Nanobody substitutions against a Verrucomicrobiales AP2/ERF domain-containing protein

The target is an AP2/ERF domain-containing protein from a Verrucomicrobiales bacterium.

Target sequence: MAAKKKKVTKRPASMRGISRIDQEEKNNHGWFVRLMRDGERYNAFFADKKNGGKGKALALAKKAYAEMVREHERKVAKKKR

Starting nanobody, numbered sequentially along the chain: QVQLVESGGGSVQAGGSLRLSCAASGSTLSSYFMAWFRQAPGKGREGVAVIIFGTDYADAVKGRFTISQDNAKNTLYLQMNSLKPEDTAMYYCAAVDKKDGNVYGLRPSSYDYWGQGTQVTVSS

All structures here are predicted, and effects on binding are computed from them rather than measured.

1. The CDR1 substitution p.Ser31Asp is expected to help. Ser31 has no steady contact, whereas Asp31 grazes target Lys26, which may favor a nearby negative charge. In CDR3, Lys99 gains packing against target Asn28, and Asp100 gains a hydrogen bond to the backbone of target Lys50. This mutant becomes the current lead.

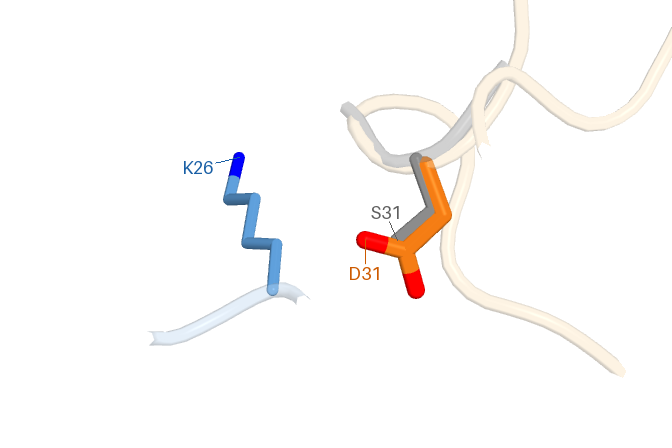
Position 31 in p.Ser31Asp beside target Lys26, with the old side chain gray, the new one orange and the target's residues blue. Only one of the repeated predictions is pictured each time, with dashes for its possible hydrogen bonds; only those that persist from model to model count as bonds in the text.

2. With p.Lys99Ala in CDR3, predicted binding is essentially unchanged. Lys99 packs against target Asn27 and Asn28, while alanine only brushes these and their neighbors. New hydrogen bonds from binder Ser30 to target Lys26 and binder Asp56 to target Asn43 may offset the loss. The current lead stays.

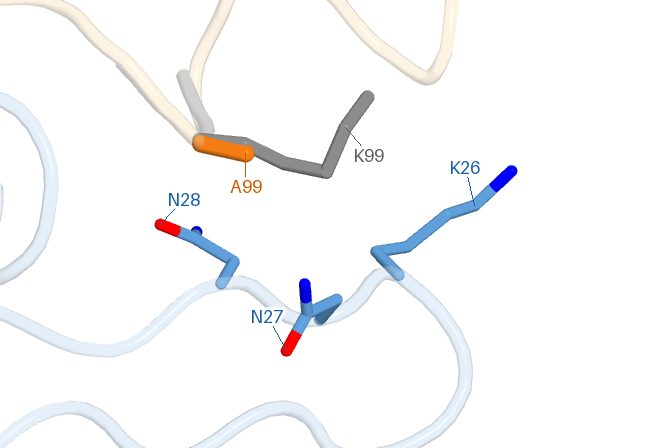
The p.Lys99Ala site with target Lys26, Asn27 and Asn28.

3. The CDR3 mutant p.Val96Ile underperforms in silico and is set aside. Neither side chain steadily touches the target, so the effect is probably indirect. Despite some gains elsewhere, the two CDR3 contacts acquired in mutant 1 disappear, as does the hydrogen bond from binder Tyr104 to the backbone of target Ala64.

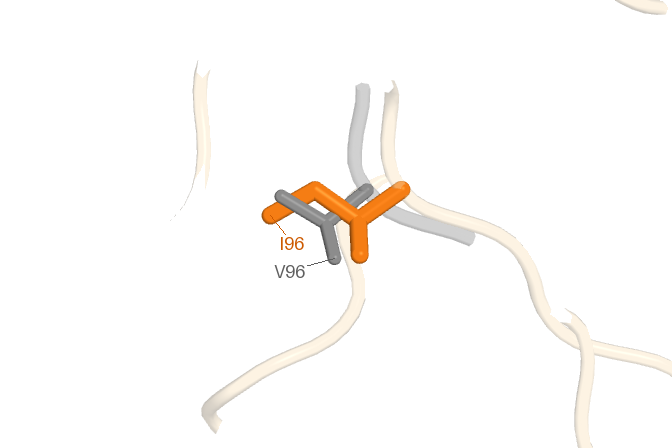
The p.Val96Ile site, with no target residue near enough to draw.

4. Combining p.Asp100Arg, p.Val103Arg and p.Tyr104Ser in CDR3 is predicted to diminish binding severely, leaving no reliable pose. In the current lead, Asp100 bonds to the backbone of target Lys50, Val103 pairs backbones with target Phe45, and Tyr104 lies against target Ala44 and the helix bearing Ala64, Glu67 and Met68. Serine cannot cover that surface, but the blame cannot be divided among three simultaneous changes.

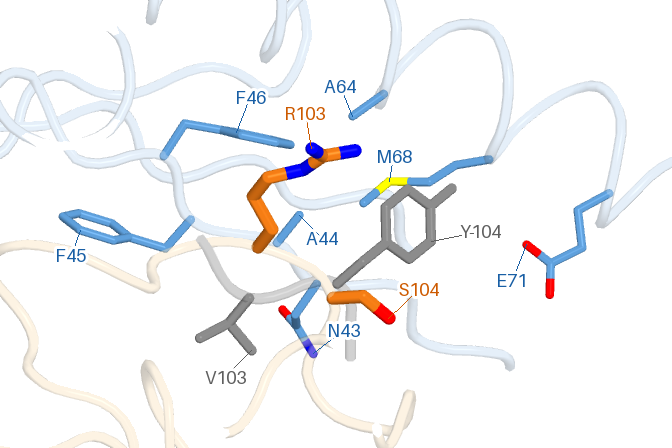
The p.Tyr104Ser and p.Val103Arg sites, laid onto the earlier design's pose, with target residues including Phe45, Ala64 and Met68.

5. In CDR3, p.Gly105Leu is expected to hurt badly. Gly105 forms a backbone-to-backbone hydrogen bond with Asn43 on a target strand, and with leucine no convincing complex emerges. Such close backbone pairing probably leaves little room for a side chain.

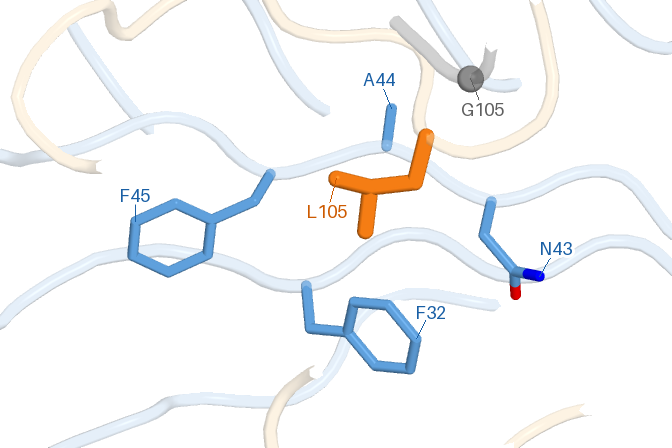
The p.Gly105Leu site with target Phe32, Asn43, Ala44 and Phe45.

6. Another CDR3 mutant, p.Gly101His, underperforms in silico by a wide margin. Gly101 pairs with the backbone of target Ala47, further along the same strand. Histidine yields no dependable pose, perhaps because its ring crowds that pairing.

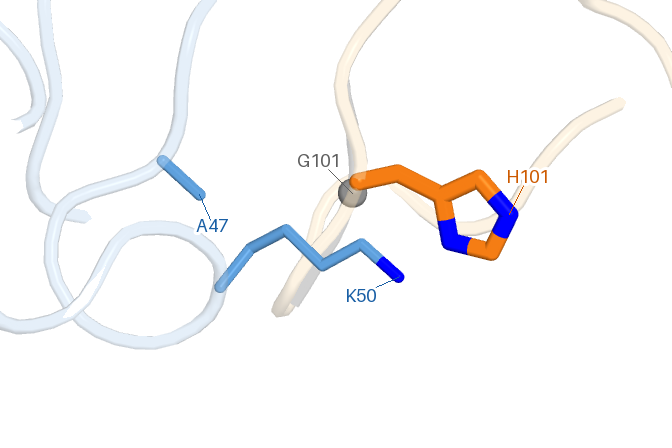
The p.Gly101His site with target Ala47 and Lys50.

7. On its own, p.Asp100Arg is predicted to diminish binding sharply. The hydrogen bond to the backbone of target Lys50 gives way to a glancing contact, and a positive charge plausibly suits this lysine-rich patch poorly. The interface also rearranges. Binder Asp56 gains salt bridges to target Arg34 and Arg41, but binder Asp59 and Lys62 lose theirs to target Lys75 and Glu40, respectively.

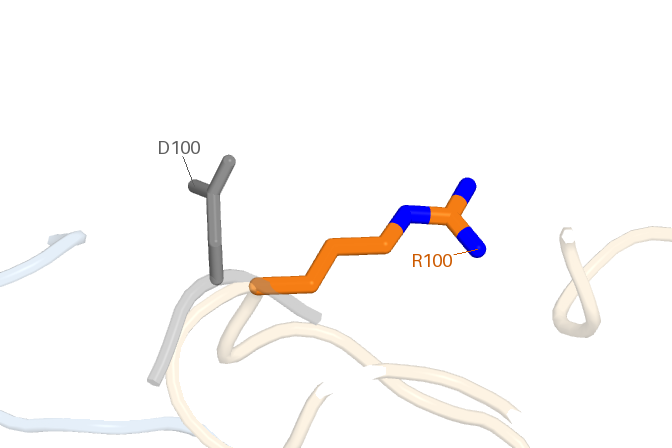
The p.Asp100Arg site, with the old binder laid onto the new pose and no target residue near enough to draw.

8. The CDR3 substitution p.Asn102Arg is expected to hurt considerably. Asn102 packs against target Phe46 and hydrogen-bonds to target Asn51 and the Ala47 backbone. Arginine keeps none of this and only skims target Phe45 and Asn51, suggesting that the site needs a compact polar group.

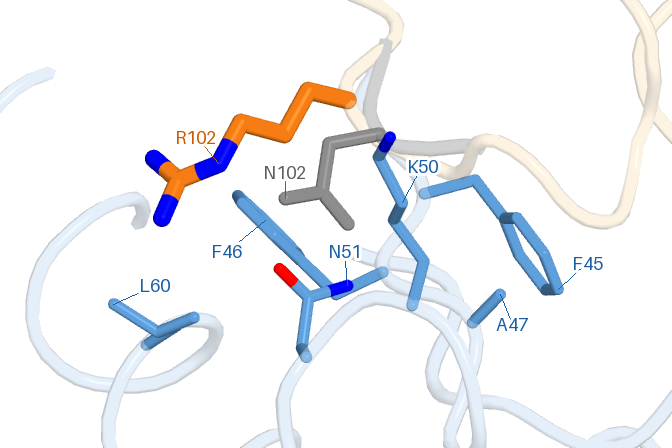
The p.Asn102Arg site with target residues including Phe46, Ala47 and Asn51.

9. The mutant p.Gly101Ile falls far short of the current lead in silico. As with histidine, no credible pose replaces the one in which Gly101 bonds to target Ala47. An aromatic and a branched aliphatic residue fare alike, which points to bulk as the likely problem.

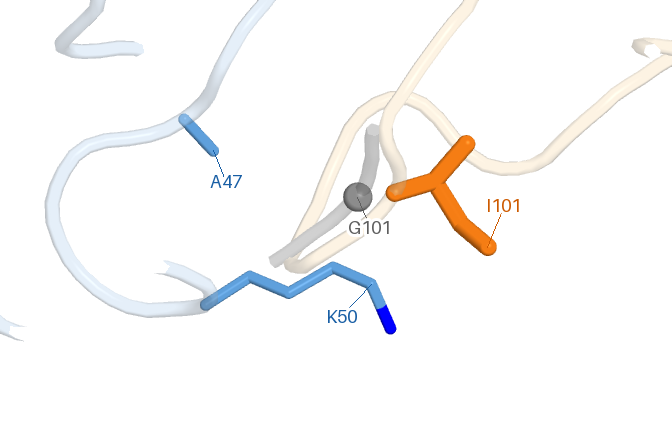
The p.Gly101Ile site with target Ala47 and Lys50.

10. For p.Gly105Tyr, the prediction is greatly diminished binding. The binder cannot be placed with any confidence, just as with leucine. Glycine's backbone bond to target Asn43 apparently requires a closer approach than either large residue allows.

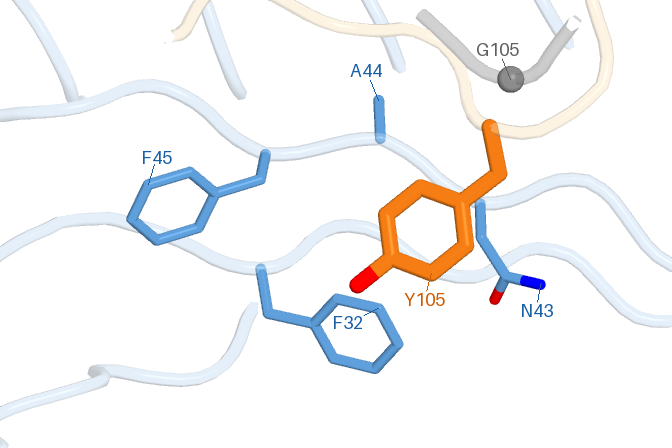
The p.Gly105Tyr site with target Phe32, Asn43, Ala44 and Phe45.

11. In CDR2, p.Asp56Asn is predicted to boost binding. Asp56 lightly touches target Arg41 and Asn43, and the neutral amide adds only a faint contact with target Tyr42, so local contacts explain little. Further off, binder Val103 gains packing on target Phe45, and binder Tyr104 trades its hydrogen bond to the target Ala64 backbone for one to target Glu71. This mutant becomes the current lead.

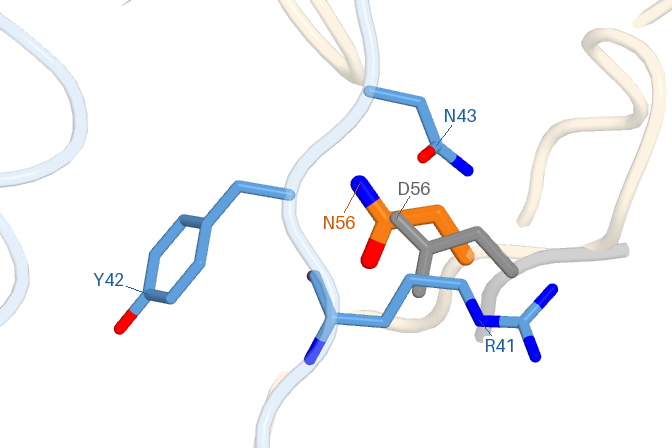
The p.Asp56Asn site with target Arg41, Tyr42 and Asn43.

12. Together, p.Val96Ile, p.Lys99Ala and p.Gly101Ser outperform the current lead in silico, and all three are kept. Ile96 still makes no steady contact, and Ala99 packs against target Asn28 where lysine lay against Asn27. Ser101 preserves the backbone bond to target Ala47, presumably because it is small enough to fit. Binder Asp100 loses its bond to target Lys50, which therefore seems dispensable. Individually, on an earlier lead, the first substitution was unfavorable and the second neutral, but serine is never tested alone, so none can take the credit.

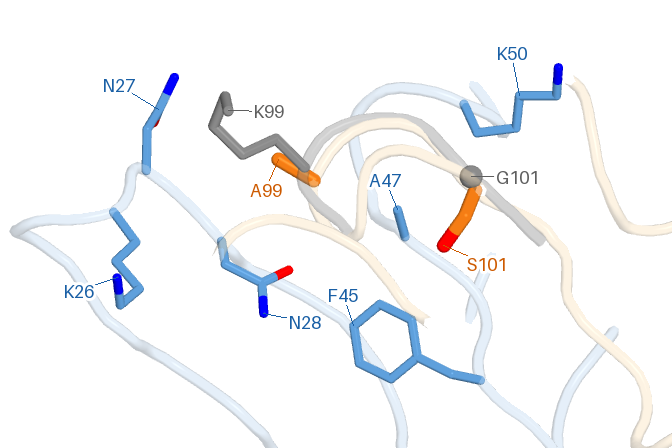
The p.Lys99Ala and p.Gly101Ser sites with target residues including Asn27, Asn28 and Ala47.

13. The CDR2 substitution p.Gly54Leu is expected to help. Gly54 scarcely reaches target Asn43, while Leu54 packs against target Phe32 and forms a hydrogen bond to Asn43 through its own backbone. Unlike the CDR3 glycines tested, this one seems to border free space, where leucine can cover an aromatic surface. The mutant becomes the current lead.

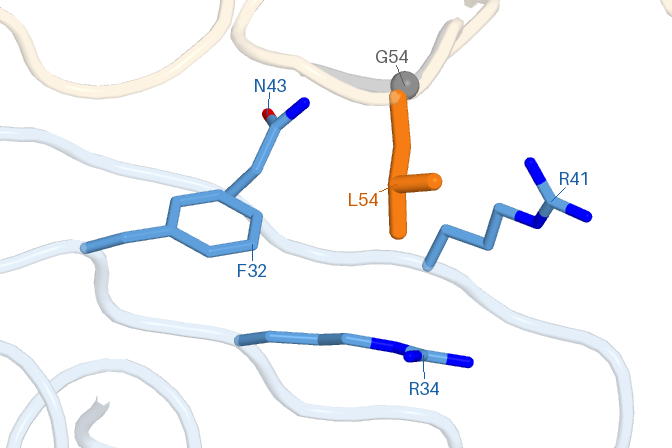
The p.Gly54Leu site with target Phe32, Arg34, Arg41 and Asn43.

14. Next door, p.Phe53Leu underperforms in silico. Phe53 rests on target Ile21, Phe32 and Phe45, and leucine holds only the first two. The broader ring is probably needed to span this hydrophobic patch, and new packing of binder Tyr104 on target Ala44 does not compensate. Phenylalanine stays.

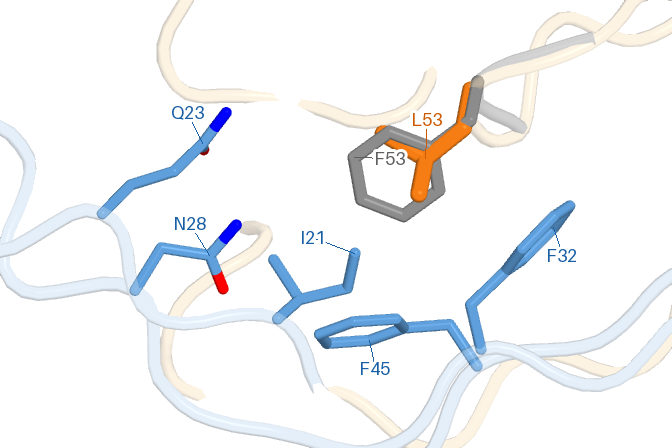
The p.Phe53Leu site with target residues including Ile21, Phe32 and Phe45.

15. Combining p.Ser30Glu in CDR1 with p.Ala99Thr and p.Asn102Tyr in CDR3 is predicted to diminish binding greatly. Position 30 still just grazes target Lys26, and position 99 still packs on target Asn28. Tyr102 stays against target Phe46 but lacks asparagine's hydrogen bond to target Asn51, while binder Tyr104 loses its bond to the target Met68 backbone. The arginine result makes position 102 a plausible culprit, though this mutant does not isolate it.

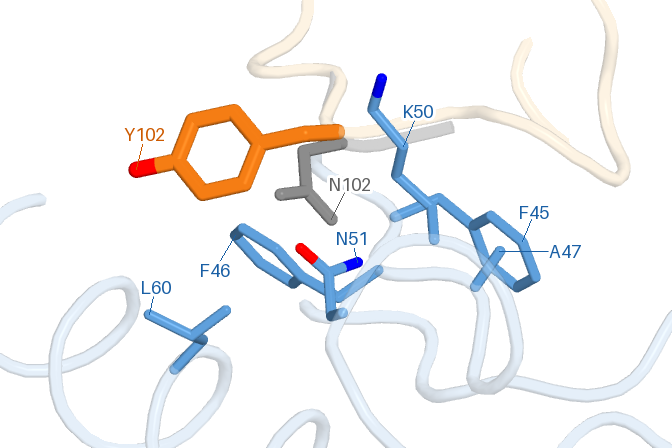
The p.Asn102Tyr site with target residues including Phe46 and Asn51.

16. At CDR3 position 101, p.Ser101Lys is expected to hurt severely. Serine pairs with the target Ala47 backbone, whereas lysine gives no trustworthy pose. This fits the size limit inferred from histidine and isoleucine, and repulsion from nearby target Lys50 may add to it.

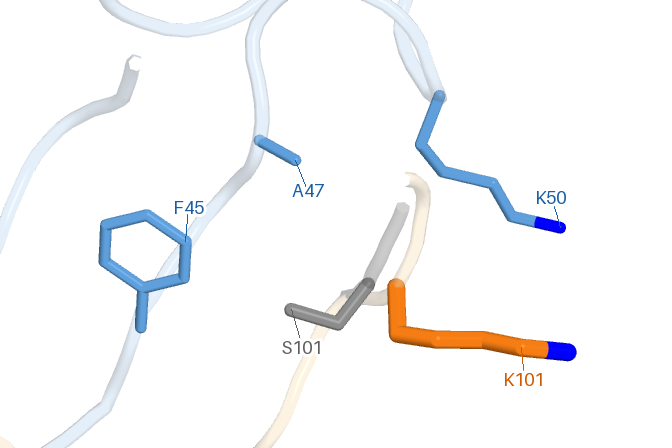
The p.Ser101Lys site with target Phe45, Ala47 and Lys50.

17. The CDR2 mutant p.Ile52Trp underperforms heavily in silico. Tryptophan meets the same target residues as isoleucine, Phe32, Asn43 and Ala44. However, binder Leu54 loses both its packing and its hydrogen bond, and binder Asp59 loses its salt bridge to target Lys75. The larger ring probably displaces the rest of the loop, outweighing extra packing by binder Tyr104.

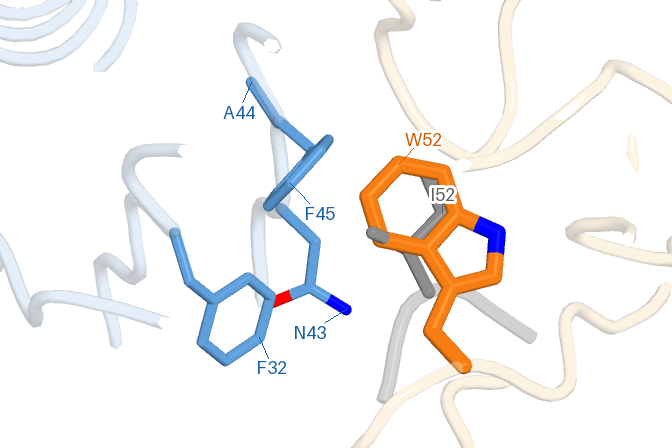
The p.Ile52Trp site with target Phe32, Asn43, Ala44 and Phe45.

18. In CDR3, p.Val103Thr is predicted to diminish binding substantially. Threonine keeps the backbone bond to target Phe45 but loses valine's packing against it. Binder Tyr104 also shifts, gaining target Phe46 and losing its hold on target Glu67 and Met68. Valine and threonine are similar in shape, so the polar hydroxyl is the likely cause.

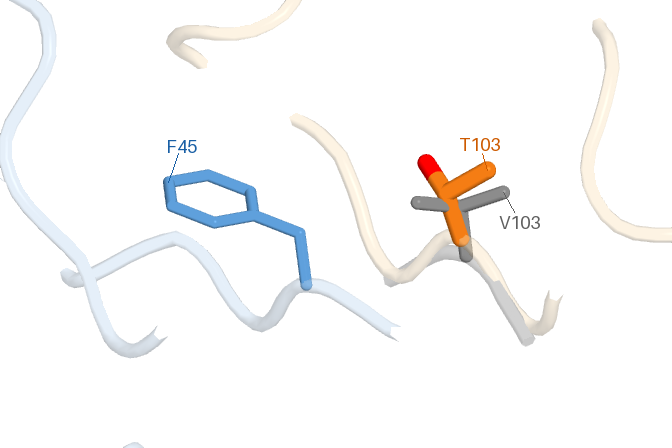
The p.Val103Thr site with target Phe45.

The best design is mutant 13, which carries p.Ser31Asp, p.Gly54Leu, p.Asp56Asn, p.Val96Ile, p.Lys99Ala and p.Gly101Ser. It far outperforms the starting nanobody in silico, with a confidently predicted interface.

Final sequence: QVQLVESGGGSVQAGGSLRLSCAASGSTLSDYFMAWFRQAPGKGREGVAVIIFLTNYADAVKGRFTISQDNAKNTLYLQMNSLKPEDTAMYYCAAIDKADSNVYGLRPSSYDYWGQGTQVTVSS

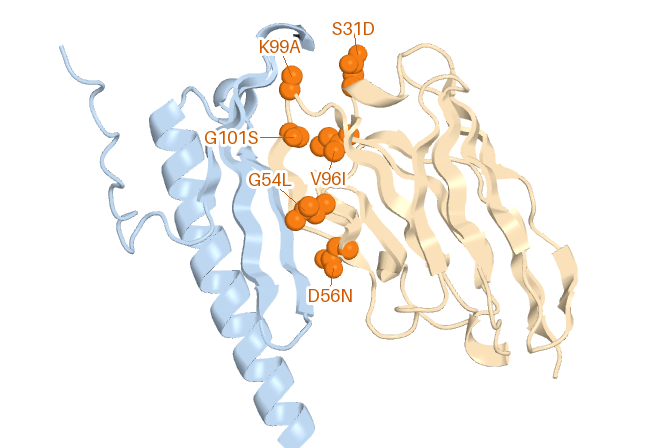
The final complex, with the target pale blue, the binder pale orange and side chains that differ from the start as orange spheres.

The predictions favor a binder whose CDR3 runs along the target strand, pairing the backbones of positions 101, 103 and 105 with target Ala47, Phe45 and Asn43. This stretch does best with a small residue at 101, asparagine at 102 to reach target Asn51, hydrophobic valine at 103 and glycine at 105. Binder Tyr104 covers the target helix at Ala64, Glu67 and Met68 and hydrogen-bonds to target Glu71, while binder Arg107 forms salt bridges with both glutamates.

On the target's hydrophobic patch of Ile21, Phe32 and Phe45, the models prefer CDR2 with isoleucine at 52, an aromatic ring at 53 and leucine at 54, supported by binder Phe33. At the edges, they favor Asp31 near target Lys26, Asn56 beside target Arg41 and Asn43, and salt bridges from binder Asp59 and Lys62 to target Lys75 and Glu40. They disfavor bulky residues at binder positions 101 and 105, arginine at 100 or 102, tryptophan at 52 and a polar side chain at 103.